Changes to a nanobody against ribosome hibernation promoting factor

Target, ribosome hibernation promoting factor: MKIIISGKQLKITDAIKNYTEEKVSKISKYSDAITEIDVVLTVEDTKSEGPVHKADGLVYASGTKIKIEAENKDLYAAIDDLSDRLERQVRKYKEKQKDYNKKGSR

Starting nanobody, numbered sequentially and not by an antibody scheme: DVQLVESGGGLVQPGGSLRLSCAASGRTSSIYTMGWFRQAPGKEREFIGAIDLDLGYTFYALSEKGRFTISRDNSKNTLYLQMNSLRPEDTAVYYCAAVRPGRFTEDRVNYWGQGTLVTVSS

Backbone model:
């Protein structure tokens, strides 16, 4: 499984890279079908609330793409929320694969 | 380890201003976000705001927007809280806090200061 982390208008420091990799790498425990996870971290100025961080994830699994978005004023909270949402979606994908396999074997 | 020491608390009149300082020492390279909480008598400790030490982005609780400003010195070892237009309800013990890489929430704070008392009264 390959993890690609990039910044958009945001410098990816070693701390951010390592934290993001640690948080999203846990998904590898759920499926051999996952080949790549792309994470894009962005900061956008809002006119009323100042900077907001976005963490966008794209999971490639067996010809399927799973896209998740999270945002927070705290970058590390955005990464946490992305990781939690990705885990939930991968679990749903895995449960869907189980149901498909049960039907196919019967 | 990291040690945090607050200073600058005291008695101030309503409408006044006060600047709090928090000096960090020890293994400060292990912390990535610093910020402020406060606790008024009989209330739960509440988040005020924080700053990312590497990138310099600040974020604040919605209730404190516009009156309080977080900054730091060039060394990144001293954190400031500038408080303006102070009101009696701002009376509280103010705590400096620091975290290792991770979100800045009370339950995830790795290091707390001892607190500095701010009293806003006529």
């Amino acid at each position: 499984m390959k993890i690609i982390i990039s910044g958009k208008q945001l410098k990816i420091t070693d701390a951010i890279k390592n934290y993001t990799e640690e948080k999203v790498s846990k998904i590898s425990k759920y499926s051999d079908a996952i080949t790549e996870i792309d994470v894009v971290l962005t900061v956008e100025d809002t006119k009323s609330e100042g900077p907001v961080h976005k963490a966008d994830g794209l999971v490639y699994a067996s010809g399927t793409k799973i896209k998740i978005e999270a945002e927070n004023k705290d970058l590390y909270a955005a990464i946490d929320d992305l990781s939690d949402r990705l885990e939930r979606q991968v679990r749903k994908y895995k449960e869907k694969q189980k149901d498909y396999n049960k039907k196919g074997s019967r | 380890d990291v040690q945090l020491v607050e200073s600058g608390g005291g008695l101030v009149q309503p409408g006044g201003s006060l600047r709090l300082s928090c000096a960090a020492s020890g293994r400060t390279s292990s912390i990535y976000t610093m910020g402020w909480f406060r606790q008024a008598p009989g209330k739960e400790r509440e988040f005020i705001g924080a700053i990312d030490l590497d990138l310099g982005y600040t974020f604040y609780a919605l209730s404190e927007k516009g009156r309080f400003t977080i900054s730091r010195d060039n060394s990144k070892n001293t954190l400031y809280l500038q408080m303006n237009s102070l009101r009696p309800e701002d009376t509280a013990v103010y705590y400096c806090a620091a975290v290792r890489p991770g979100r800045f929430t009370e339950d995830r704070v790795n290091y707390w200061g001892q607190g500095t008392l701010v009293t806003v009264s006529s």

All structures and binding outcomes here are computed, and none is measured.

1. What consequence does Phe104Lys, in the binder's CDR3 loop, have for binding to the target? Prediction: Binding becomes much weaker. Phe104 makes a backbone hydrogen bond to Asp74 in a target loop, whereas the lysine variant cannot be placed reliably on the target. A backbone bond needs no particular side chain in principle, so the phenyl ring may help by holding CDR3 in shape. The starting design remains the parent sequence, the best so far.

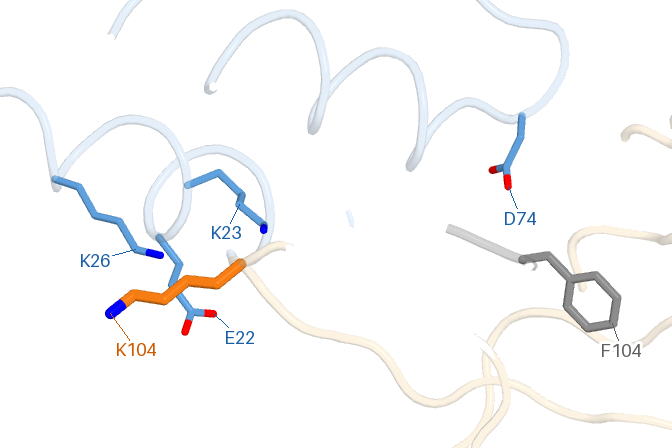
Phe104Lys overlaid on the parent's pose, with the old side chain gray, the new one orange, and target Glu22, Lys23, Lys26 and Asp74 blue. Here and below, any dashes link polar atoms that lie close in one sampled model; a bond that most other predictions lack is treated as absent in the text.

2. I only have budget for variants that improve binding. Does Tyr32Leu, in CDR1, qualify? Prediction: It qualifies; modelled binding goes up. Both side chains rest against Ala15 on a target helix, so the contacts alone do not explain the gain. A smaller, wholly nonpolar residue may suit alanine's methyl group better. Leu32 joins the parent sequence.

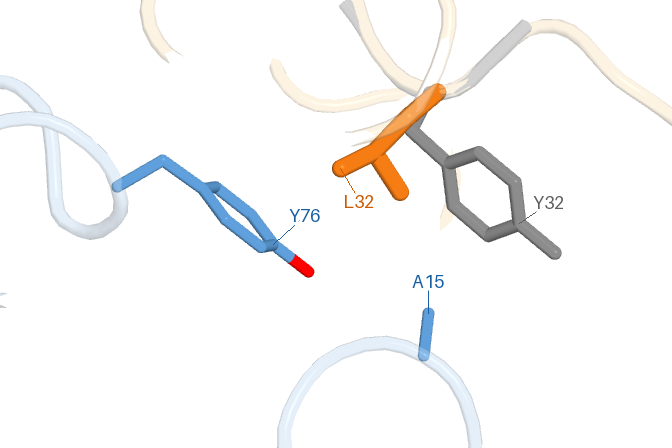
Tyr32Leu with target Ala15 and Tyr76.

3. Could you tell me how binding shifts, if at all, with Phe104Tyr? Prediction: It shifts sharply downward. Tyrosine adds only a hydroxyl, yet the arrangement with the backbone bond to target Asp74 gives way to an uncertain complex. The position may tolerate little extra length or polarity, and Phe104 stays.

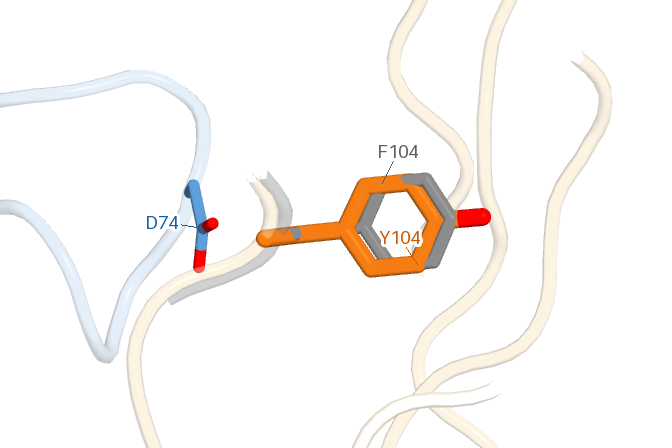
Phe104Tyr superimposed on the parent's pose, with target Asp74.

4. What does Phe59Tyr, in CDR2, do to binding? Prediction: Binding becomes weaker. The ring still lies against the target's loop residues Lys73 and Asp74, and it gains a hydrogen bond to Asp74. That bond may not repay the cost of stripping water from a hydroxyl and a carboxylate. The parent sequence keeps Phe59.

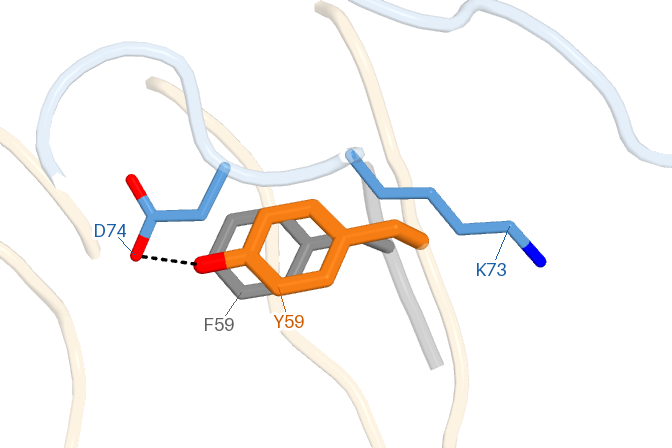
Phe59Tyr with target Lys73 and Asp74.

5. If I can only pay for improvements, does Tyr57Asn, in CDR2, qualify? Prediction: It doesn't; computed binding falls steeply. In the parent sequence, Tyr57 touches target Leu10, Val43, Pro51 and His53. Asparagine keeps the Pro51 contact and hydrogen-bonds to His53, while binder Leu55 picks up target Ile16. These additions apparently cannot replace a broad ring lying over a largely nonpolar patch, and the change is dropped.

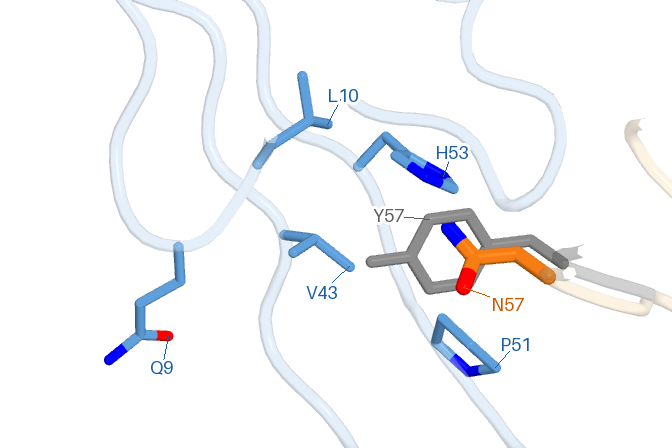
Tyr57Asn with target Gln9, Leu10, Val43, Pro51 and His53.

6. How does binding shift, if at all, with Arg103Lys in CDR3? Prediction: It shifts far downward. Like arginine, lysine sits against the target's helical residues Tyr76 and Ala77, and it adds a salt bridge to Asp80. Elsewhere, binder Arg108 comes near the similarly charged target Lys23. Repulsion could play a part, as could the loss of arginine's flat guanidinium group beside the tyrosine ring, but the contacts do not clearly account for so large a drop. Arg103 is retained.

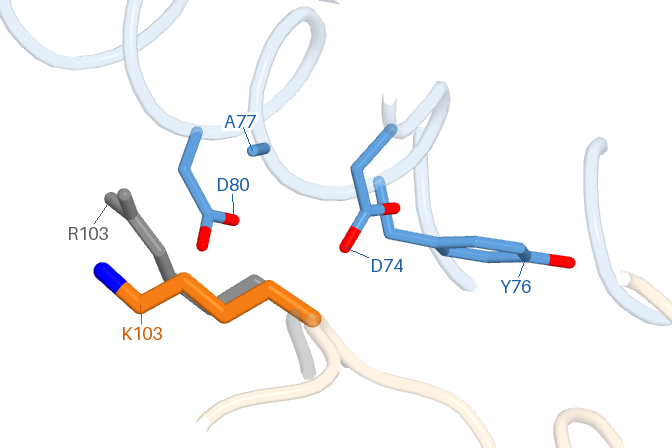
Arg103Lys with target Asp74, Tyr76, Ala77 and Asp80.

7. What consequence does Phe104Trp have for binding? Prediction: Binding becomes much weaker. No trustworthy complex emerges, so the fate of the backbone bond to target Asp74 is unknown. With lysine, tyrosine and tryptophan all faring poorly, the position seems to need phenylalanine's particular size and nonpolar character. The parent sequence stands.

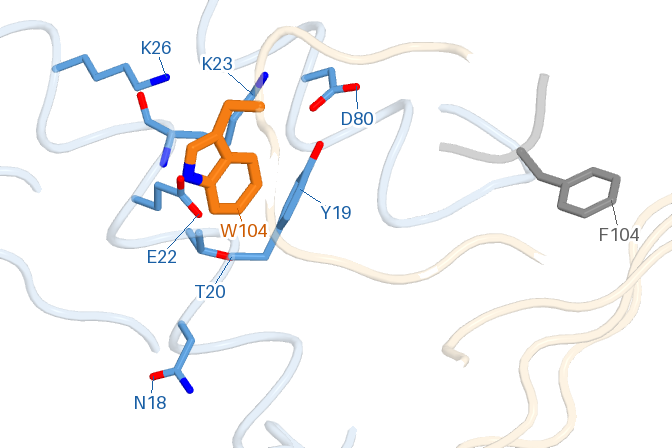
Phe104Trp laid over the parent's pose, with target residues including Tyr19, Glu22, Lys23 and Asp80.

8. My budget covers only stronger binders. Does Arg103Ser qualify? Prediction: It doesn't; expected binding goes down. Serine keeps the contact with target Ala77 and hydrogen-bonds to Asp80, but loses Tyr76. Reach cannot be the whole explanation, because lysine keeps Tyr76 and suffers a larger drop. Something more specific to arginine probably matters, and it stays.

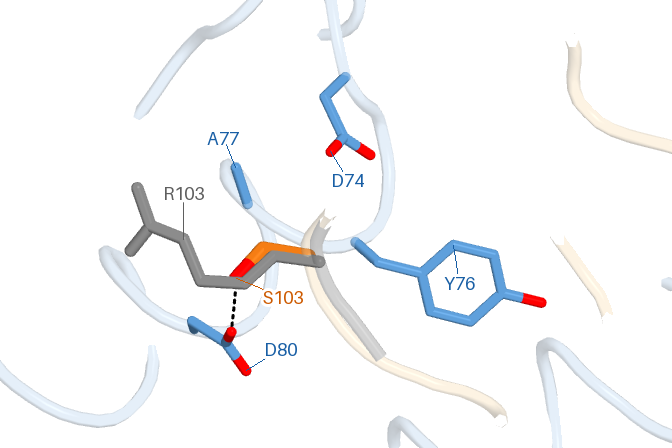
Arg103Ser with target Asp74, Tyr76, Ala77 and Asp80.

9. Can you tell me whether binding shifts with Arg103Tyr? Prediction: It shifts strongly downward. Arginine lies along target Tyr76 and Ala77, while the tyrosine variant has no dependable placement. A rigid, neutral ring may be a poor substitute for a flexible, positive side chain near target Asp74 and Asp80. The change is set aside.

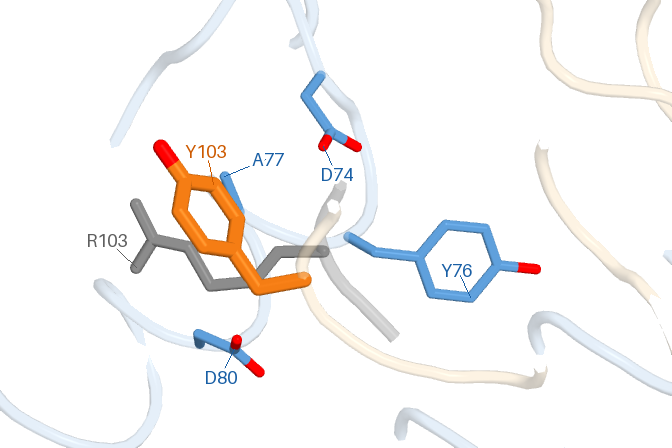
Arg103Tyr overlaid on the parent's pose, with target Asp74, Tyr76, Ala77 and Asp80.

10. What effect does Pro101Met, in CDR3, have on binding? Prediction: Binding becomes far weaker. Pro101 only grazes Tyr19 on a target helix, yet with methionine the binder's position becomes uncertain. Proline restricts the backbone, so its value may lie in shaping the loop that carries Arg103 and Phe104. Pro101 remains.

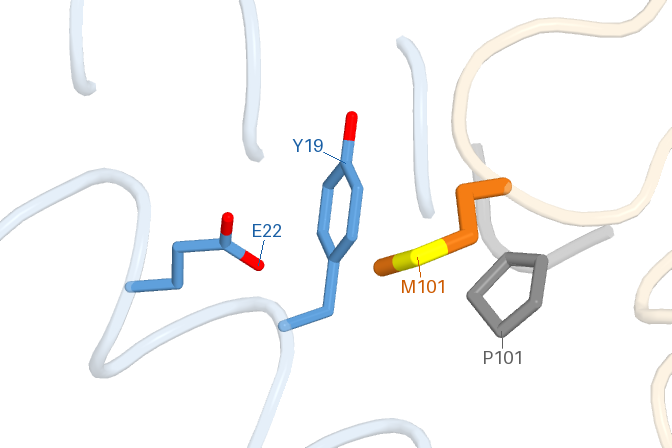
Pro101Met superimposed on the parent's pose, with target Tyr19 and Glu22.

11. I can only fund changes that raise binding. Does Tyr57Trp qualify? Prediction: It doesn't; modelled binding declines. Tryptophan keeps target His53 and reaches Leu75, but gives up Leu10, Val43 and Pro51. Binder Lys65 also gains a hydrogen bond to the backbone of target Ser48. The bulkier ring seems to fit the target's strands less well than tyrosine, although it costs less than asparagine. Tyr57 stays.

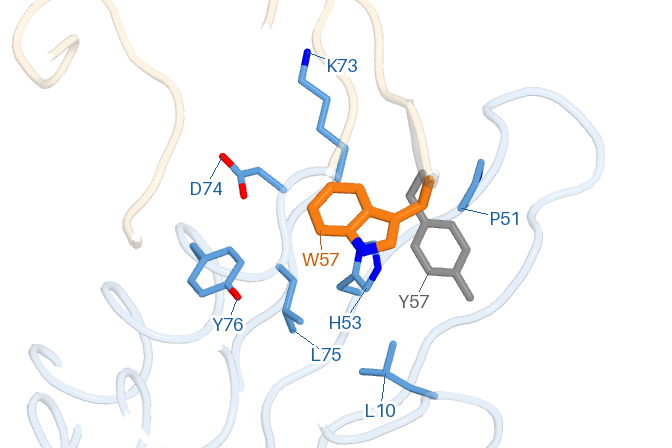
Tyr57Trp with target residues including Leu10, Pro51, His53 and Leu75.

12. Which way does binding shift, if at all, with Leu32Ile? Prediction: It shifts upward. Leucine contacts target Ala15, whereas isoleucine settles against Tyr76. The two are equal in size and both nonpolar, so branching closer to the backbone may present a better surface to that aromatic ring. The gain comes even though binder Arg108 approaches the positive target Lys23, which suggests that this pairing alone does not explain round 6. Ile32 enters the parent sequence.

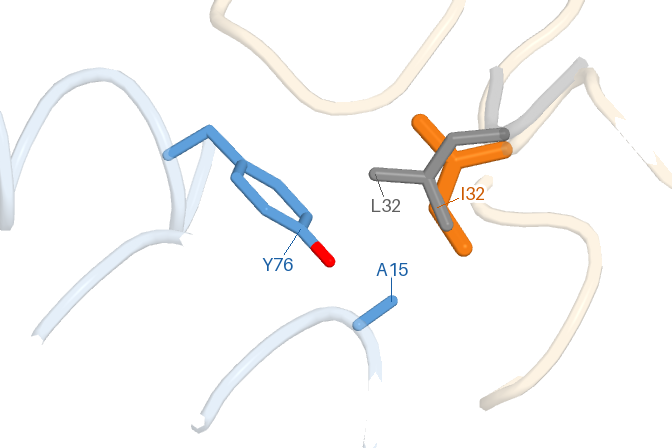
Leu32Ile with target Ala15 and Tyr76.

13. What consequence does Pro101Val have for binding? Prediction: Binding becomes much weaker. In the new parent sequence, proline lightly brushes target Ala15, Tyr19 and Tyr76. Valine makes fuller contact with Tyr19, so the loss is hard to attribute to packing. It again points to a role for proline in constraining CDR3, and the change is discarded.

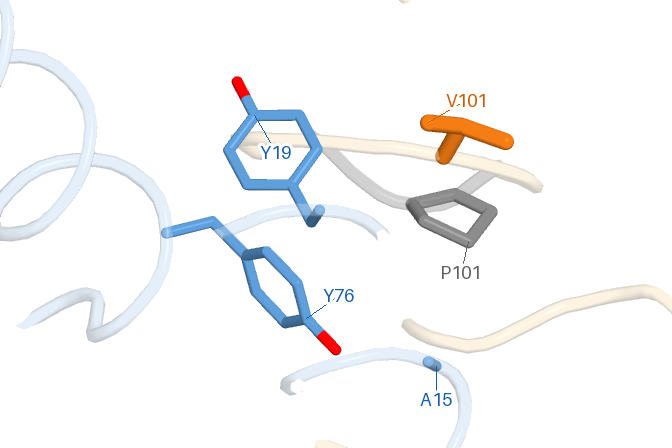
Pro101Val with target Ala15, Tyr19 and Tyr76.

14. With money only for improved variants, does Ile32Asp qualify? Prediction: It doesn't; computed binding drops heavily. Isoleucine offers target Tyr76 a hydrocarbon surface, and the aspartate variant finds no convincing way to sit on the target. Burying a charge is probably costly at a site where leucine and isoleucine do well. Ile32 is kept.

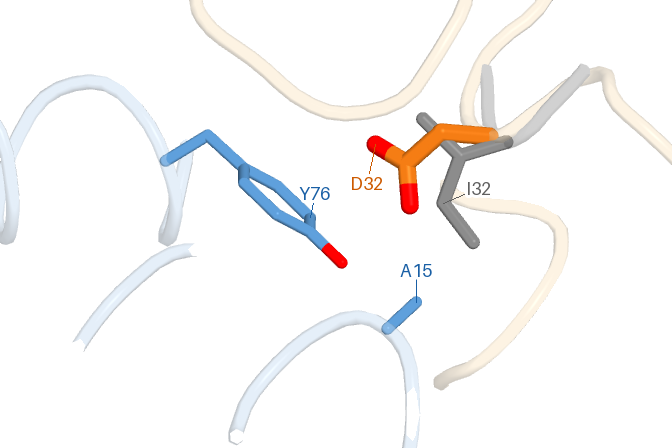
Ile32Asp laid over the parent's pose, with target Ala15 and Tyr76.

15. Could you say how binding shifts, if at all, with Pro101Phe? Prediction: It shifts steeply downward. Proline's glancing contacts with target Ala15, Tyr19 and Tyr76 give way to a complex too uncertain to interpret. Flexible, branched and aromatic replacements all do badly here, which suggests that nonpolar bulk cannot stand in for proline's backbone geometry. The parent sequence is unchanged.

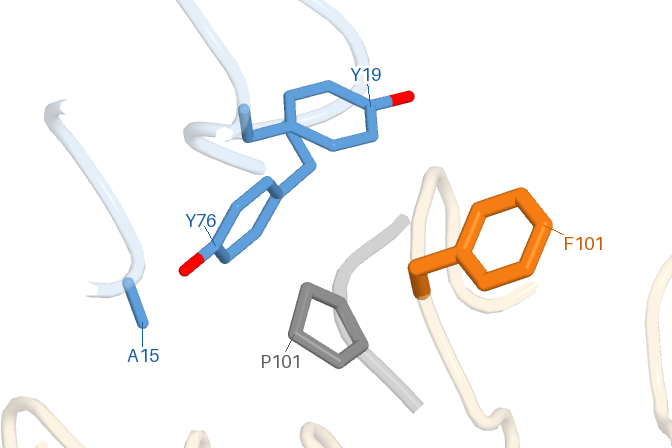
Pro101Phe with target Ala15, Tyr19 and Tyr76.

16. What does Gly102Val, in CDR3, mean for binding? Prediction: Binding becomes far weaker. Glycine just skims target Tyr19 and Tyr76, and the valine variant cannot be positioned with confidence. There may be no room for a branched side chain, or the loop may need backbone angles that only glycine adopts easily. Gly102 stays.

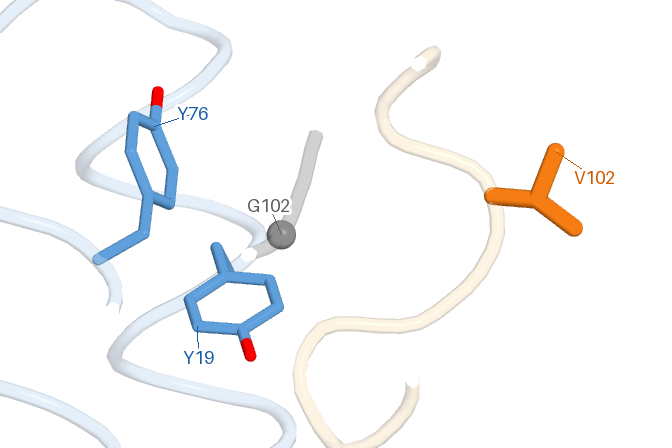
Gly102Val overlaid on the parent's pose, with target Tyr19 and Tyr76.

17. My budget is for gains in binding alone. Does Gly102Phe qualify? Prediction: It doesn't; expected binding goes down sharply. A phenyl ring could in principle stack with target Tyr19 or Tyr76, which glycine hardly reaches, but no reliable complex results. As with valine, crowding or a distorted loop is a plausible cause. The change is not adopted.

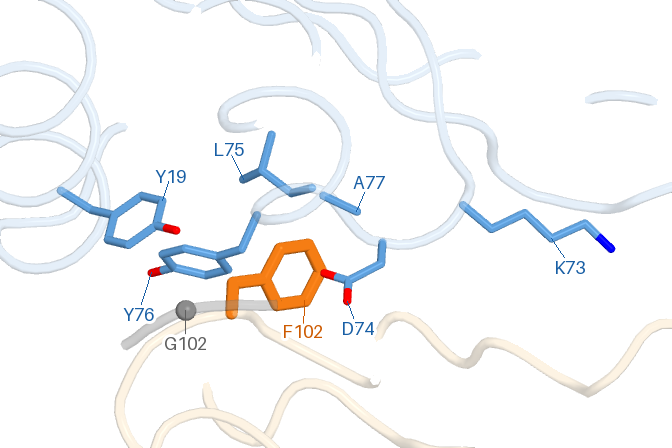
Gly102Phe superimposed on the parent's pose, with target residues including Tyr19, Asp74 and Tyr76.

18. How does binding shift, if at all, with Tyr57Leu? Prediction: It doesn't shift appreciably. Tyrosine covers target Val43, Pro51 and His53, while leucine only brushes Val43 and His53. Meanwhile, binder Leu55 gains contact with target Ile16, and binder Arg108 is no longer close to target Lys23. These adjustments may offset the thinner packing. With no clear gain, the parent sequence keeps Tyr57.

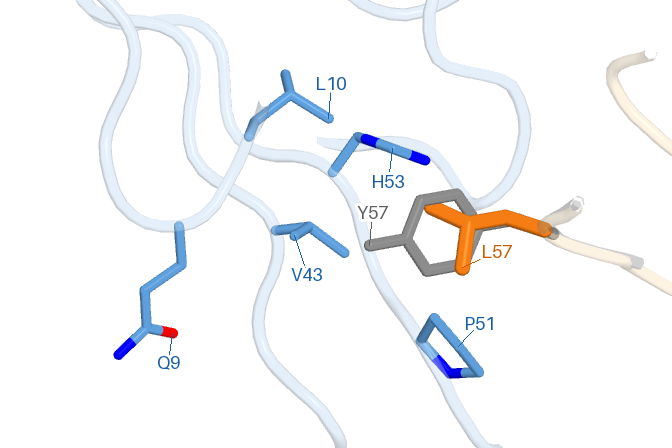
Tyr57Leu with target Gln9, Leu10, Val43, Pro51 and His53.

The best design overall is the one from round 12: DVQLVESGGGLVQPGGSLRLSCAASGRTSSIITMGWFRQAPGKEREFIGAIDLDLGYTFYALSEKGRFTISRDNSKNTLYLQMNSLRPEDTAVYYCAAVRPGRFTEDRVNYWGQGTLVTVSS

It differs from the start only by Tyr32Ile, reached by way of leucine. It is predicted to bind far better than the starting nanobody, and its interface is modelled with confidence.

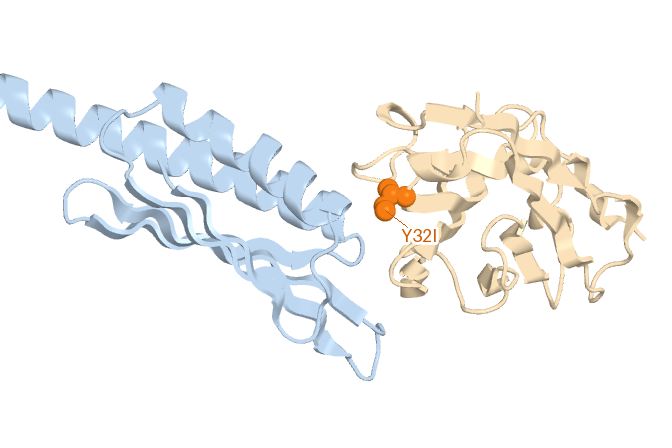
The whole final complex, with the target pale blue, the binder pale orange and the side chain changed by Tyr32Ile as orange spheres.

What does this target want from a binder? The predictions favor a branched, nonpolar side chain at binder position 32, with isoleucine against target Tyr76 the best of those tried. In CDR2, they favor Phe59 against target Lys73 and Asp74, and Tyr57 across the strand residues Val43, Pro51 and His53, although leucine does about as well at 57. Binder Leu55 contacts target Leu10, but no round tests it.

In CDR3, the predictions favor keeping Pro101, Gly102, Arg103 and Phe104. The first two scarcely touch the target and probably shape the loop. Arg103 lies against target Tyr76 and Ala77 and forms a salt bridge with Asp80 in the final model, while Phe104 supplies the backbone hydrogen bond to target Asp74.

The predictions argue against aspartate at 32, asparagine or tryptophan at 57, a hydroxyl on Phe59, and even conservative changes in that CDR3 stretch. A new polar contact is a poor guide by itself, since every change that directly adds a hydrogen bond or salt bridge at the altered residue lowers predicted binding. The modelled gains come from refining nonpolar fit at position 32 while leaving CDR3 intact.